Interviewer: The target is the DNA repair protein RadC, from Sphingomonadales.

Target sequence: MTMLHALRTQLGQTPILSTSEALTNYLFASMAYNAIEHLRVLFLNSTNRLLRDEVMARGTVNQAPLYPREILKRALELGATALIVVHNHPSGDPTPCQADVKATAHLAAAARALDIAVHDHLIVARTGWRSLRAEGLI

Starting nanobody, numbered sequentially like the target: QVQLVESGGGLVQPGGRLRLSCAASGFTFSEAHMQWYRQSPGTERELVAAITYRGLRTDYGDSVKGRFTISRDNAKTTVYLEMNSLKPEDTATYYCSASDAYGEYWGRGTQVTVSS

A model of the two together, with the target as the first chain:
């Protein structure tokens, strides 16, 4: 069993919290060194258990688009009631930018109409990670 | 501090009905999904019902589907469980819980006993 597989299996055993060491270790191992931006969504049920972990978009060097329509279509297909959005910064700097904050706000507004909560948006890079919710940006 | 306080439990005859309430405080109730769980001695705690934070979607355990109804009143920060056609196997401690972006919160529980 690879380290990444073991980390993913551990996530399926307990409710997901966006700032947990288990989640951030998994995301770091899977995304911190990606050469381009990947936008990943963790789809959760109403008790915060993981239903599905999917890459929803891939960008160029510094931009992966966040498409609320596609994310929410998938959420409805899976029966998800909560989401955690994740993307990596190939630059190695996990600092959120205003575009990240604005895109997350748009997703959250659309998700709210469908009774889906956006719990957080995490940014992962080689030097560490940031949580938009922990920083009060969402 | 977060508080979830269940009430409405008690002794009822088979076929009877009860309504449980859970009063919530110390967190943003309107942003939390709410649940009822139950547990009998010697068994694992099981999900009975769940309701999303706006109340538009609900889910039920197979053994209670069609008999129990979860609802919420965000203005009163209270979640309810209407229990109809009660059976001896519904005897348990019933717990209210909440799930939001920051974690899970649990009440102390209220006892429901279905016996003749």
């Amino acid at each position: 069993m690879t380290m990444l597989h073991a980390l993913r299996t551990q996530l399926g055993q307990t409710p997901i919290l966006s700032t947990s060491e288990a989640l951030t270790n998994y995301l770091f191992a899977s995304m911190a060194y990606n050469a381009i931006e990947h936008l990943r969504v963790l789809f959760l049920n109403s008790t915060n258990r993981l239903l599905r972990d999917e890459v929803m978009a891939r960008g160029t060097v510094n931009q992966a688009p966040l498409y609320p329509r596609e994310i929410l279509k998938r959420a409805l297909e899976l029966g998800a009631t909560a989401l955690i959005v994740v993307h990596n910064h190939p630059s190695g700097d996990p600092t959120p930018c205003q575009a990240d904050v604005k895109a997350t706000a748009h997703l959250a507004a659309a998700a709210r109409a469908l009774d889906i909560a956006v719990h957080d948006h995490l940014i992962v890079a080689r030097t560490g990670w940031r949580s938009l919710r922990a920083e009060g940006l969402i | 501090q977060v508080q979830l306080v269940e009430s409405g439990g008690g002794l009822v005859q088979p076929g009877g009905r009860l309504r449980l309430s859970c009063a919530a405080s110390g967190f943003t109730f309107s942003e939390a999904h709410m649940q009822w769980y139950r547990q009998s001695p010697g068994t694992e705690r099981e999900l009975v019902a769940a309701i999303t934070y706006r109340g538009l979607r609900t889910d039920y355990g197979d053994s209670v589907k069609g008999r129990f109804t979860i609802s919420r009143d965000n203005a009163k920060t209270t979640v309810y469980l209407e229990m109809n056609s009660l059976k001896p196997e519904d005897t348990a401690t019933y717990y209210c819980s909440a799930s939001d972006a920051y974690g899970e919160y649990w009440g102390r529980g209220t006892q429901v006993t279905v016996s003749s």

Designer: All structures and binding effects here are computed by a model, not measured.

Interviewer: What does H33Q+S99D do to the starting design?

Designer: Predicted affinity decreases sharply. Originally, H33 in CDR1 lies against target S46 and T81 and hydrogen-bonds to the T81 backbone, while S99 in CDR3 touches target T47. The variant cannot be placed reliably, so its contacts are unknown and neither mutation can be singled out.

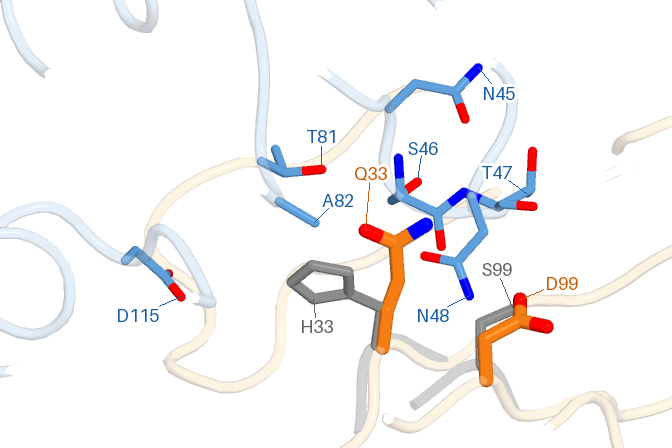
H33Q+S99D overlaid on the earlier pose near target S46, T47 and T81, with old side chains gray, new ones orange and target residues blue. In every panel, a dashed line is a polar contact in that particular model; the text goes by what most predictions agree on, which may be fewer bonds.

Interviewer: And S30D+A32Y, both in CDR1?

Designer: A large predicted loss. Neither original residue holds a steady contact with the target, yet the binding geometry becomes uncertain. The contacts don't explain why.

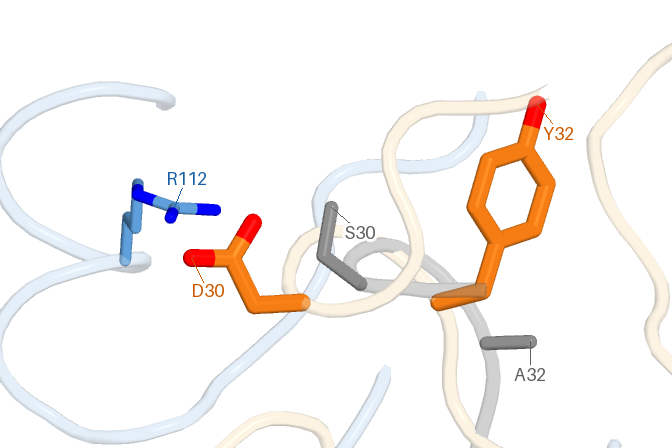
S30D+A32Y with target R112.

Interviewer: How does R57L+Y102R fare?

Designer: It underperforms in silico. In CDR2, R57 hydrogen-bonds to the backbone of target A80; a leucine side chain cannot, and only grazes target T81 and D115. In CDR3, Y102 rests against target R133, whereas arginine just brushes target L17. Either lost contact could matter, and like charges may keep the new arginine away from R133.

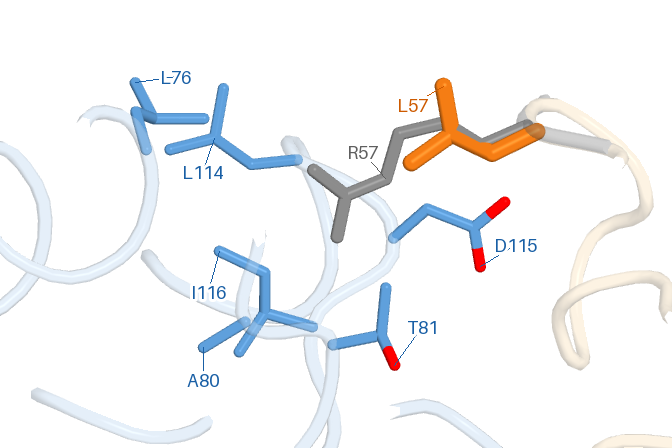
R57L with target A80, T81 and D115.

Interviewer: What about Y53R+L56Y+Y102G+E104L?

Designer: Predicted affinity falls steeply, and no dependable pose emerges. In CDR2, Y53 originally lies along target R112 and D115 through A117, bonding to the I116 backbone, and L56 holds target D115. Glycine also removes the ring that meets target R133, while E104 in CDR3 has only faint contacts to lose. Several contacts are put at risk together.

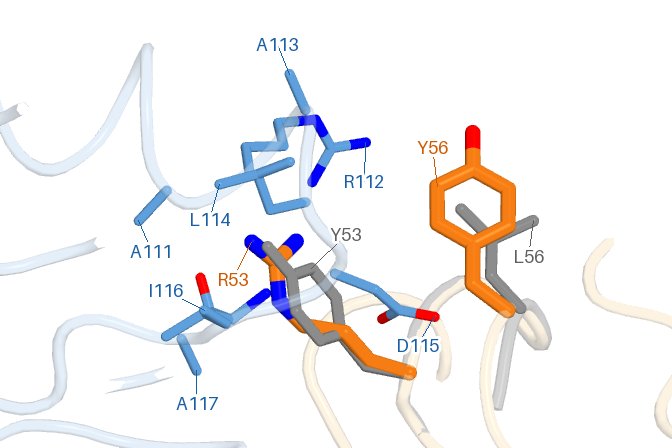
Y53R+L56Y overlaid on the earlier pose beside target R112, D115 and I116.

Interviewer: Next is T52I+S99Y+D100N+Y102M.

Designer: Another large predicted loss, with no trustworthy placement. T52 in CDR2 hydrogen-bonds to target D115, and isoleucine lacks its hydroxyl. The other mutations alter CDR3 where it meets target T47, N48 and R133, so the missing hydroxyl is only one possible cause.

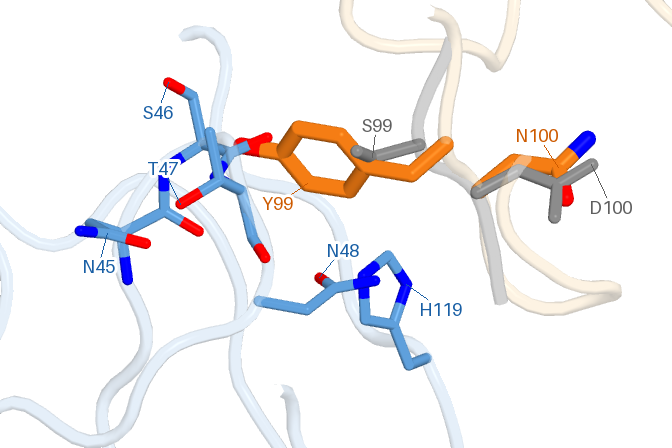
S99Y+D100N overlaid on the earlier pose near target T47, N48 and H119.

Interviewer: What happens with Q35R+T52S+Y53F+Y102F?

Designer: It underperforms badly in silico, although much is preserved. R35 in CDR1 still bonds to the backbone of target S46, S52 to target D115, and F102 still meets target R133. However, S52 loses contact with target T81, and F53, lacking a hydroxyl, loses the bond to the target I116 backbone. A backbone bond to D115 also passes from binder G55 to R57. These small losses may add up.

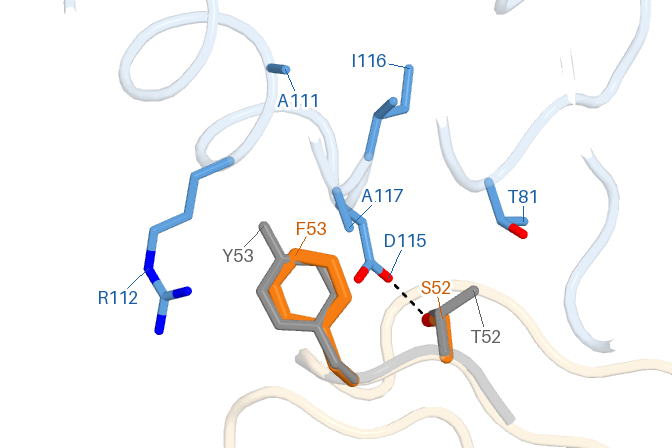
Y53F+T52S with target T81, D115 and I116.

Interviewer: And T52S+G55L+R57Y+Y102W?

Designer: Predicted affinity drops a long way, leaving the pose unresolved. G55 originally bonds to target D115 through its backbone, and leucine may restrict that turn. The mutations also remove the arginine that reaches target A80 and enlarge the ring beside target R133. Their effects can't be separated.

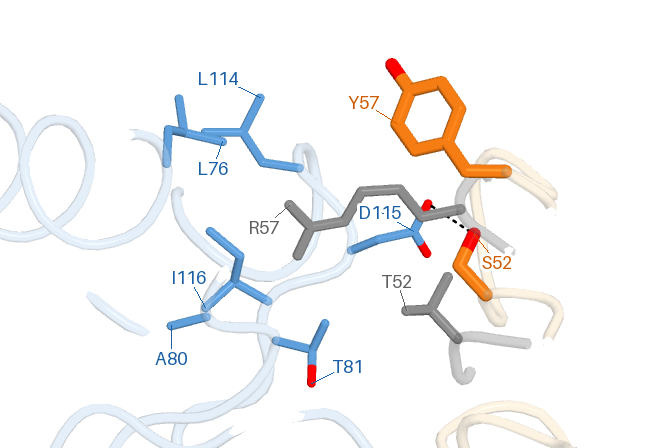
R57Y+T52S with target A80, T81 and D115.

Interviewer: What does A101Y do alone?

Designer: It brings a large predicted loss. This CDR3 position touches target H119 and R133 as either alanine or tyrosine, but neighboring binder Y102 now loses its contact with R133. I infer that the extra bulk fits poorly here.

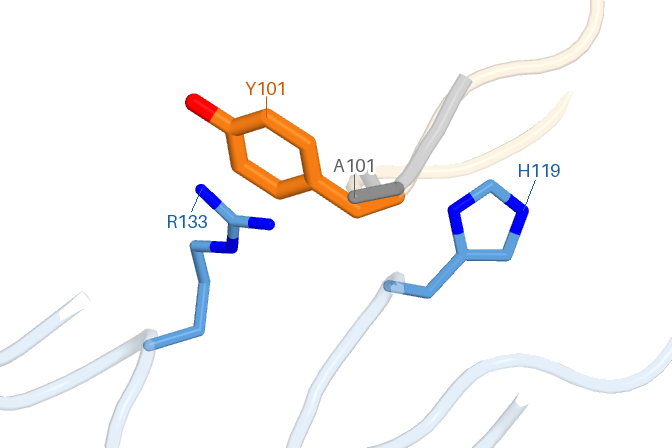
A101Y with target H119 and R133.

Interviewer: How about A50Y+Y53E+R54L+S99G?

Designer: The variant falls far behind in silico and has no reliable pose. R54 in CDR2 originally bonds to the backbone of target R112, which a leucine side chain cannot do. Glutamate at 53 brings negative charge near target D115, tyrosine adds bulk where A50 skims target S46, and glycine removes the side chain beside target T47. Any of these might contribute.

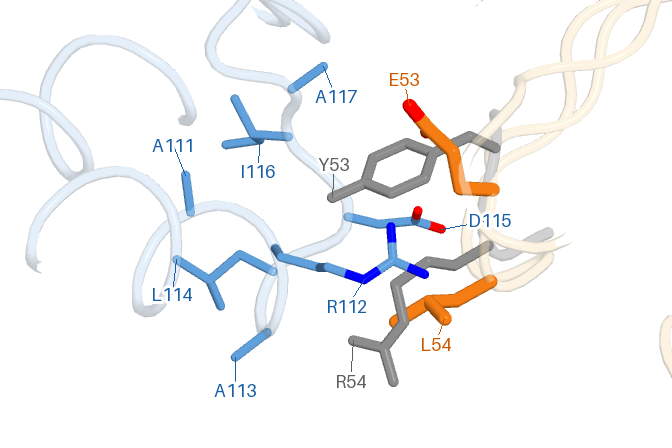
Y53E+R54L with target R112, D115 and I116.

Interviewer: What comes of A32Y+H33F+Y53R+D100N?

Designer: Predicted affinity decreases greatly. F33 reaches additional target residues, A82 and A117, but gives up the hydrogen bond to target T81. R53 loses the bond to target I116 and puts positive charge near target R112. Binder R57 also loses its bond to target A80. Y32 makes no steady contact, and N100 keeps the backbone bond to target N48. The new contacts apparently don't make up for lost hydrogen bonds and likely repulsion.

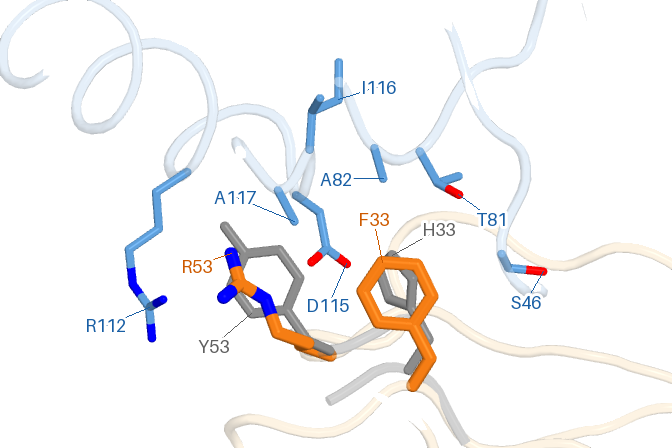
H33F+Y53R with target T81, A82, R112 and A117.

Interviewer: And A101Q by itself?

Designer: A large predicted loss. Glutamine touches target H119 and R133 just as alanine does, so the contacts offer no explanation. Since both an aromatic and a flexible polar replacement fail, this spot probably prefers a small side chain.

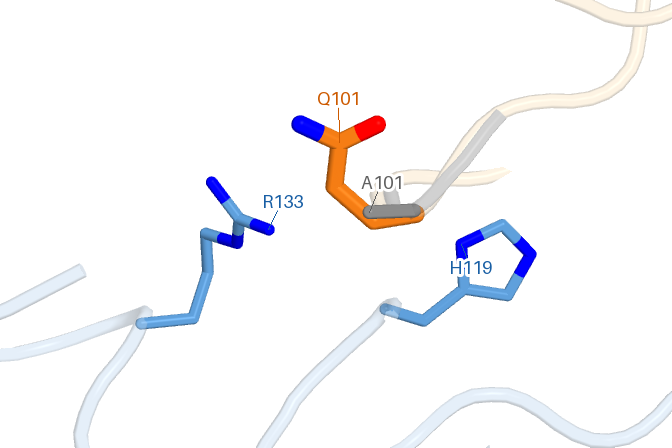
A101Q with target H119 and R133.

Interviewer: What about S30D+A32Y+H33Q+Y53V?

Designer: Predicted affinity increases, and this becomes the best design so far. The pose shifts. D30 forms a salt bridge and a backbone hydrogen bond with target R112, and binder E31 pairs with target R133. Q33, whose amide can both donate and accept, bonds to target N48, T81 and the N45 backbone. The smaller V53 touches target D115 and bonds to it through its backbone, while Y32 has no steady contact. Binder G55, R57 and D100 each lose a hydrogen bond.

Interviewer: Haven't some of those mutations appeared before?

Designer: Yes, all but Y53V appear in losing variants. Perhaps shrinking residue 53 lets CDR1 settle against the target's arginines, but no variant tests that alone. All four carry forward.

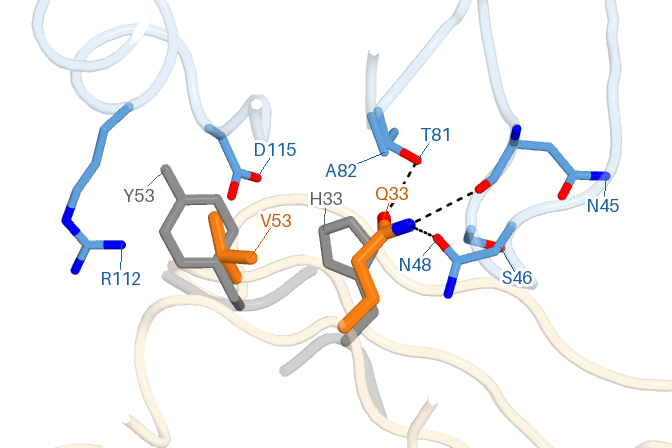
H33Q+Y53V with target N45, N48, T81 and D115.

Interviewer: On that background, what does R54M+G55E+S99T+Y102F do?

Designer: It underperforms the best design so far in silico. M54 removes a positive charge near target R112 but loses arginine's bonds to the target R112 and A113 backbones. F102 likewise loses tyrosine's bonds to the target R133 and A134 backbones. T99 touches target L17 and N48 without serine's hydrogen bond to N48, and position 55 still only grazes target D115. Lost hydrogen bonds are a plausible common thread.

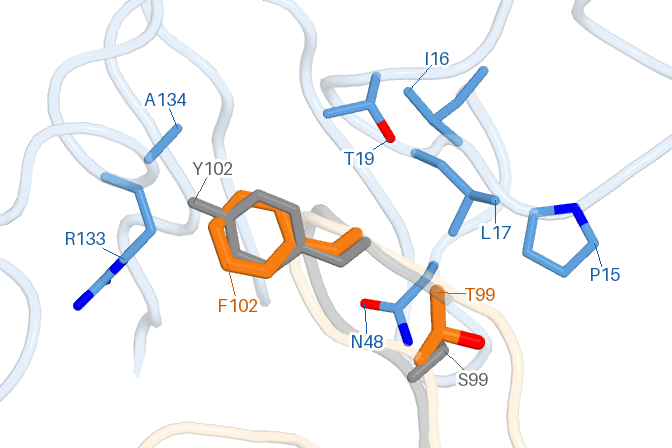
Y102F+S99T with target L17, N48, R133 and A134.

Interviewer: And S99D+D100L, both in CDR3?

Designer: A predicted gain, and both mutations are kept. D99 preserves the hydrogen bond to target N48 and adds close contact with it and target L17. Position 100 is marginal before and after, with leucine just brushing L17. Binder Y32 gains contact with target H119 and A101 with target R133, while Y102 loses its bond to target A134. Those two new contacts also arise in the previous round, so a better fit around N48 is the likelier reason. S99D is part of a loss in round one, which suggests its value depends on context.

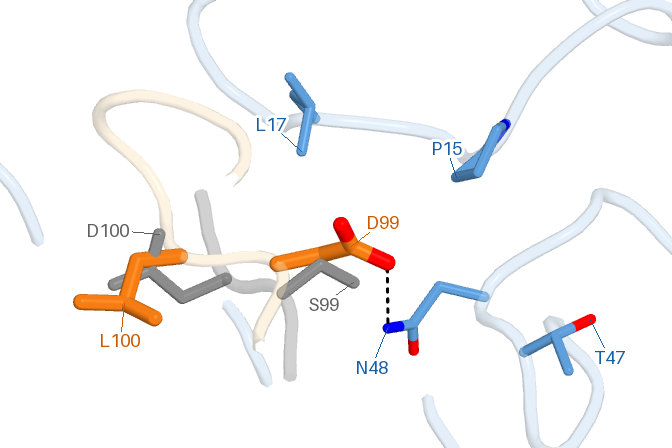
S99D+D100L with target P15, L17 and N48.

Interviewer: What does T58K do?

Designer: It outperforms the best design so far in silico and is carried forward. Neither threonine nor lysine at this CDR2 position contacts the target steadily. Binder E104 gains contact with target P15, while V53 loosens from target D115 and A101 from target R133. The effect seems indirect, and these contacts don't account for it.

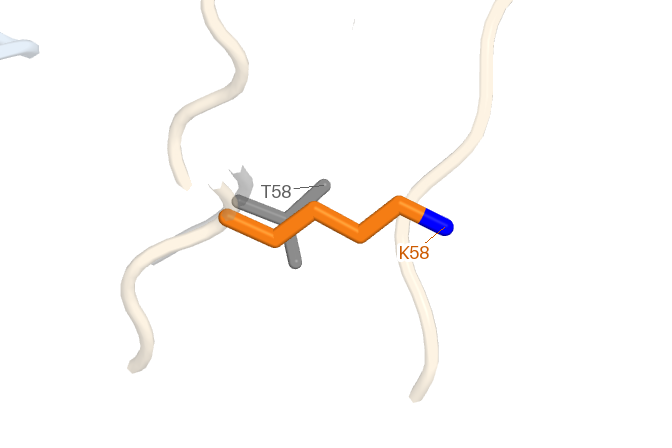
T58K, with no target residue close enough to draw.

Interviewer: How does E31G+G55E+L56Q+E104L fare?

Designer: Predicted affinity decreases sharply, and the pose becomes uncertain. Glycine cannot keep E31's salt bridge to target R133, and glutamate at 55 could repel target D115. The other two mutations replace L56, which lies against D115, and E104, which meets target P15 and L17. The salt bridge is one suspect among several.

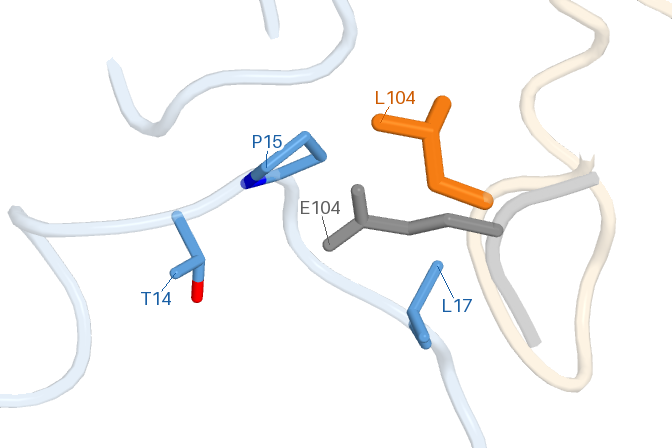
E104L overlaid on the earlier pose near target T14, P15 and L17.

Interviewer: And Q33N+T52R+V53R+D99Y?

Designer: A large predicted loss, without a credible pose. Asparagine may be too short for Q33's bonds to target N45, N48 and T81. Arginines replace T52, which bonds to target D115, and V53, which sits near target R112. Tyrosine replaces D99, another partner of N48. The damage can't be assigned to any one of them.

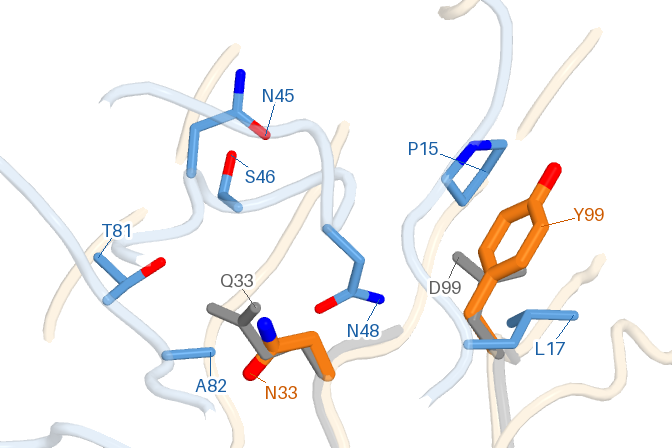
D99Y+Q33N overlaid on the earlier pose near target L17, N45, N48 and T81.

Interviewer: Which design comes out best overall?

Designer: The one from round fifteen, carrying S30D+A32Y+H33Q+Y53V+T58K+S99D+D100L. It far outperforms the start in silico, and its interface is predicted with confidence.

Final sequence: QVQLVESGGGLVQPGGRLRLSCAASGFTFDEYQMQWYRQSPGTERELVAAITVRGLRKDYGDSVKGRFTISRDNAKTTVYLEMNSLKPEDTATYYCSADLAYGEYWGRGTQVTVSS

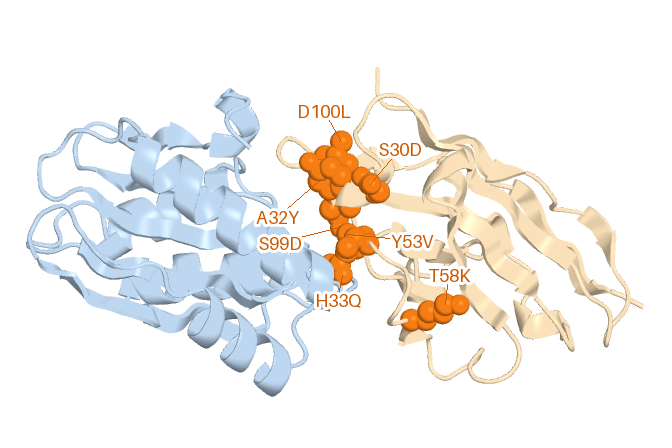
The whole final complex, with the target pale blue, the binder pale orange and side chains that differ from the start as orange spheres.

Interviewer: What does this target want from a binder?

Designer: The predictions favor acidic residues at binder positions 30 and 31, paired with target R112 and R133. They favor polar side chains along the target's N45 to N48 loop: Q33, which also reaches target T81, Q35 and D59 at target S46, and D99 at target N48.

Around target D115, they favor keeping T52's hydroxyl and the backbone bonds from binder R54, L56 and R57, with those two arginines also bonding to target backbone. In CDR3, they favor a small residue at 101, whose backbone finally bonds to target T19, along with Y102 against target A134 and E104 against target P15 and L17.

They disfavor enlarging A101, placing arginine at 53 near target R112, and trading hydrogen-bonding groups for purely hydrophobic contact. Only the preferences for A101 and K58 rest on single mutations; the rest are inferred from combinations and modelled contacts.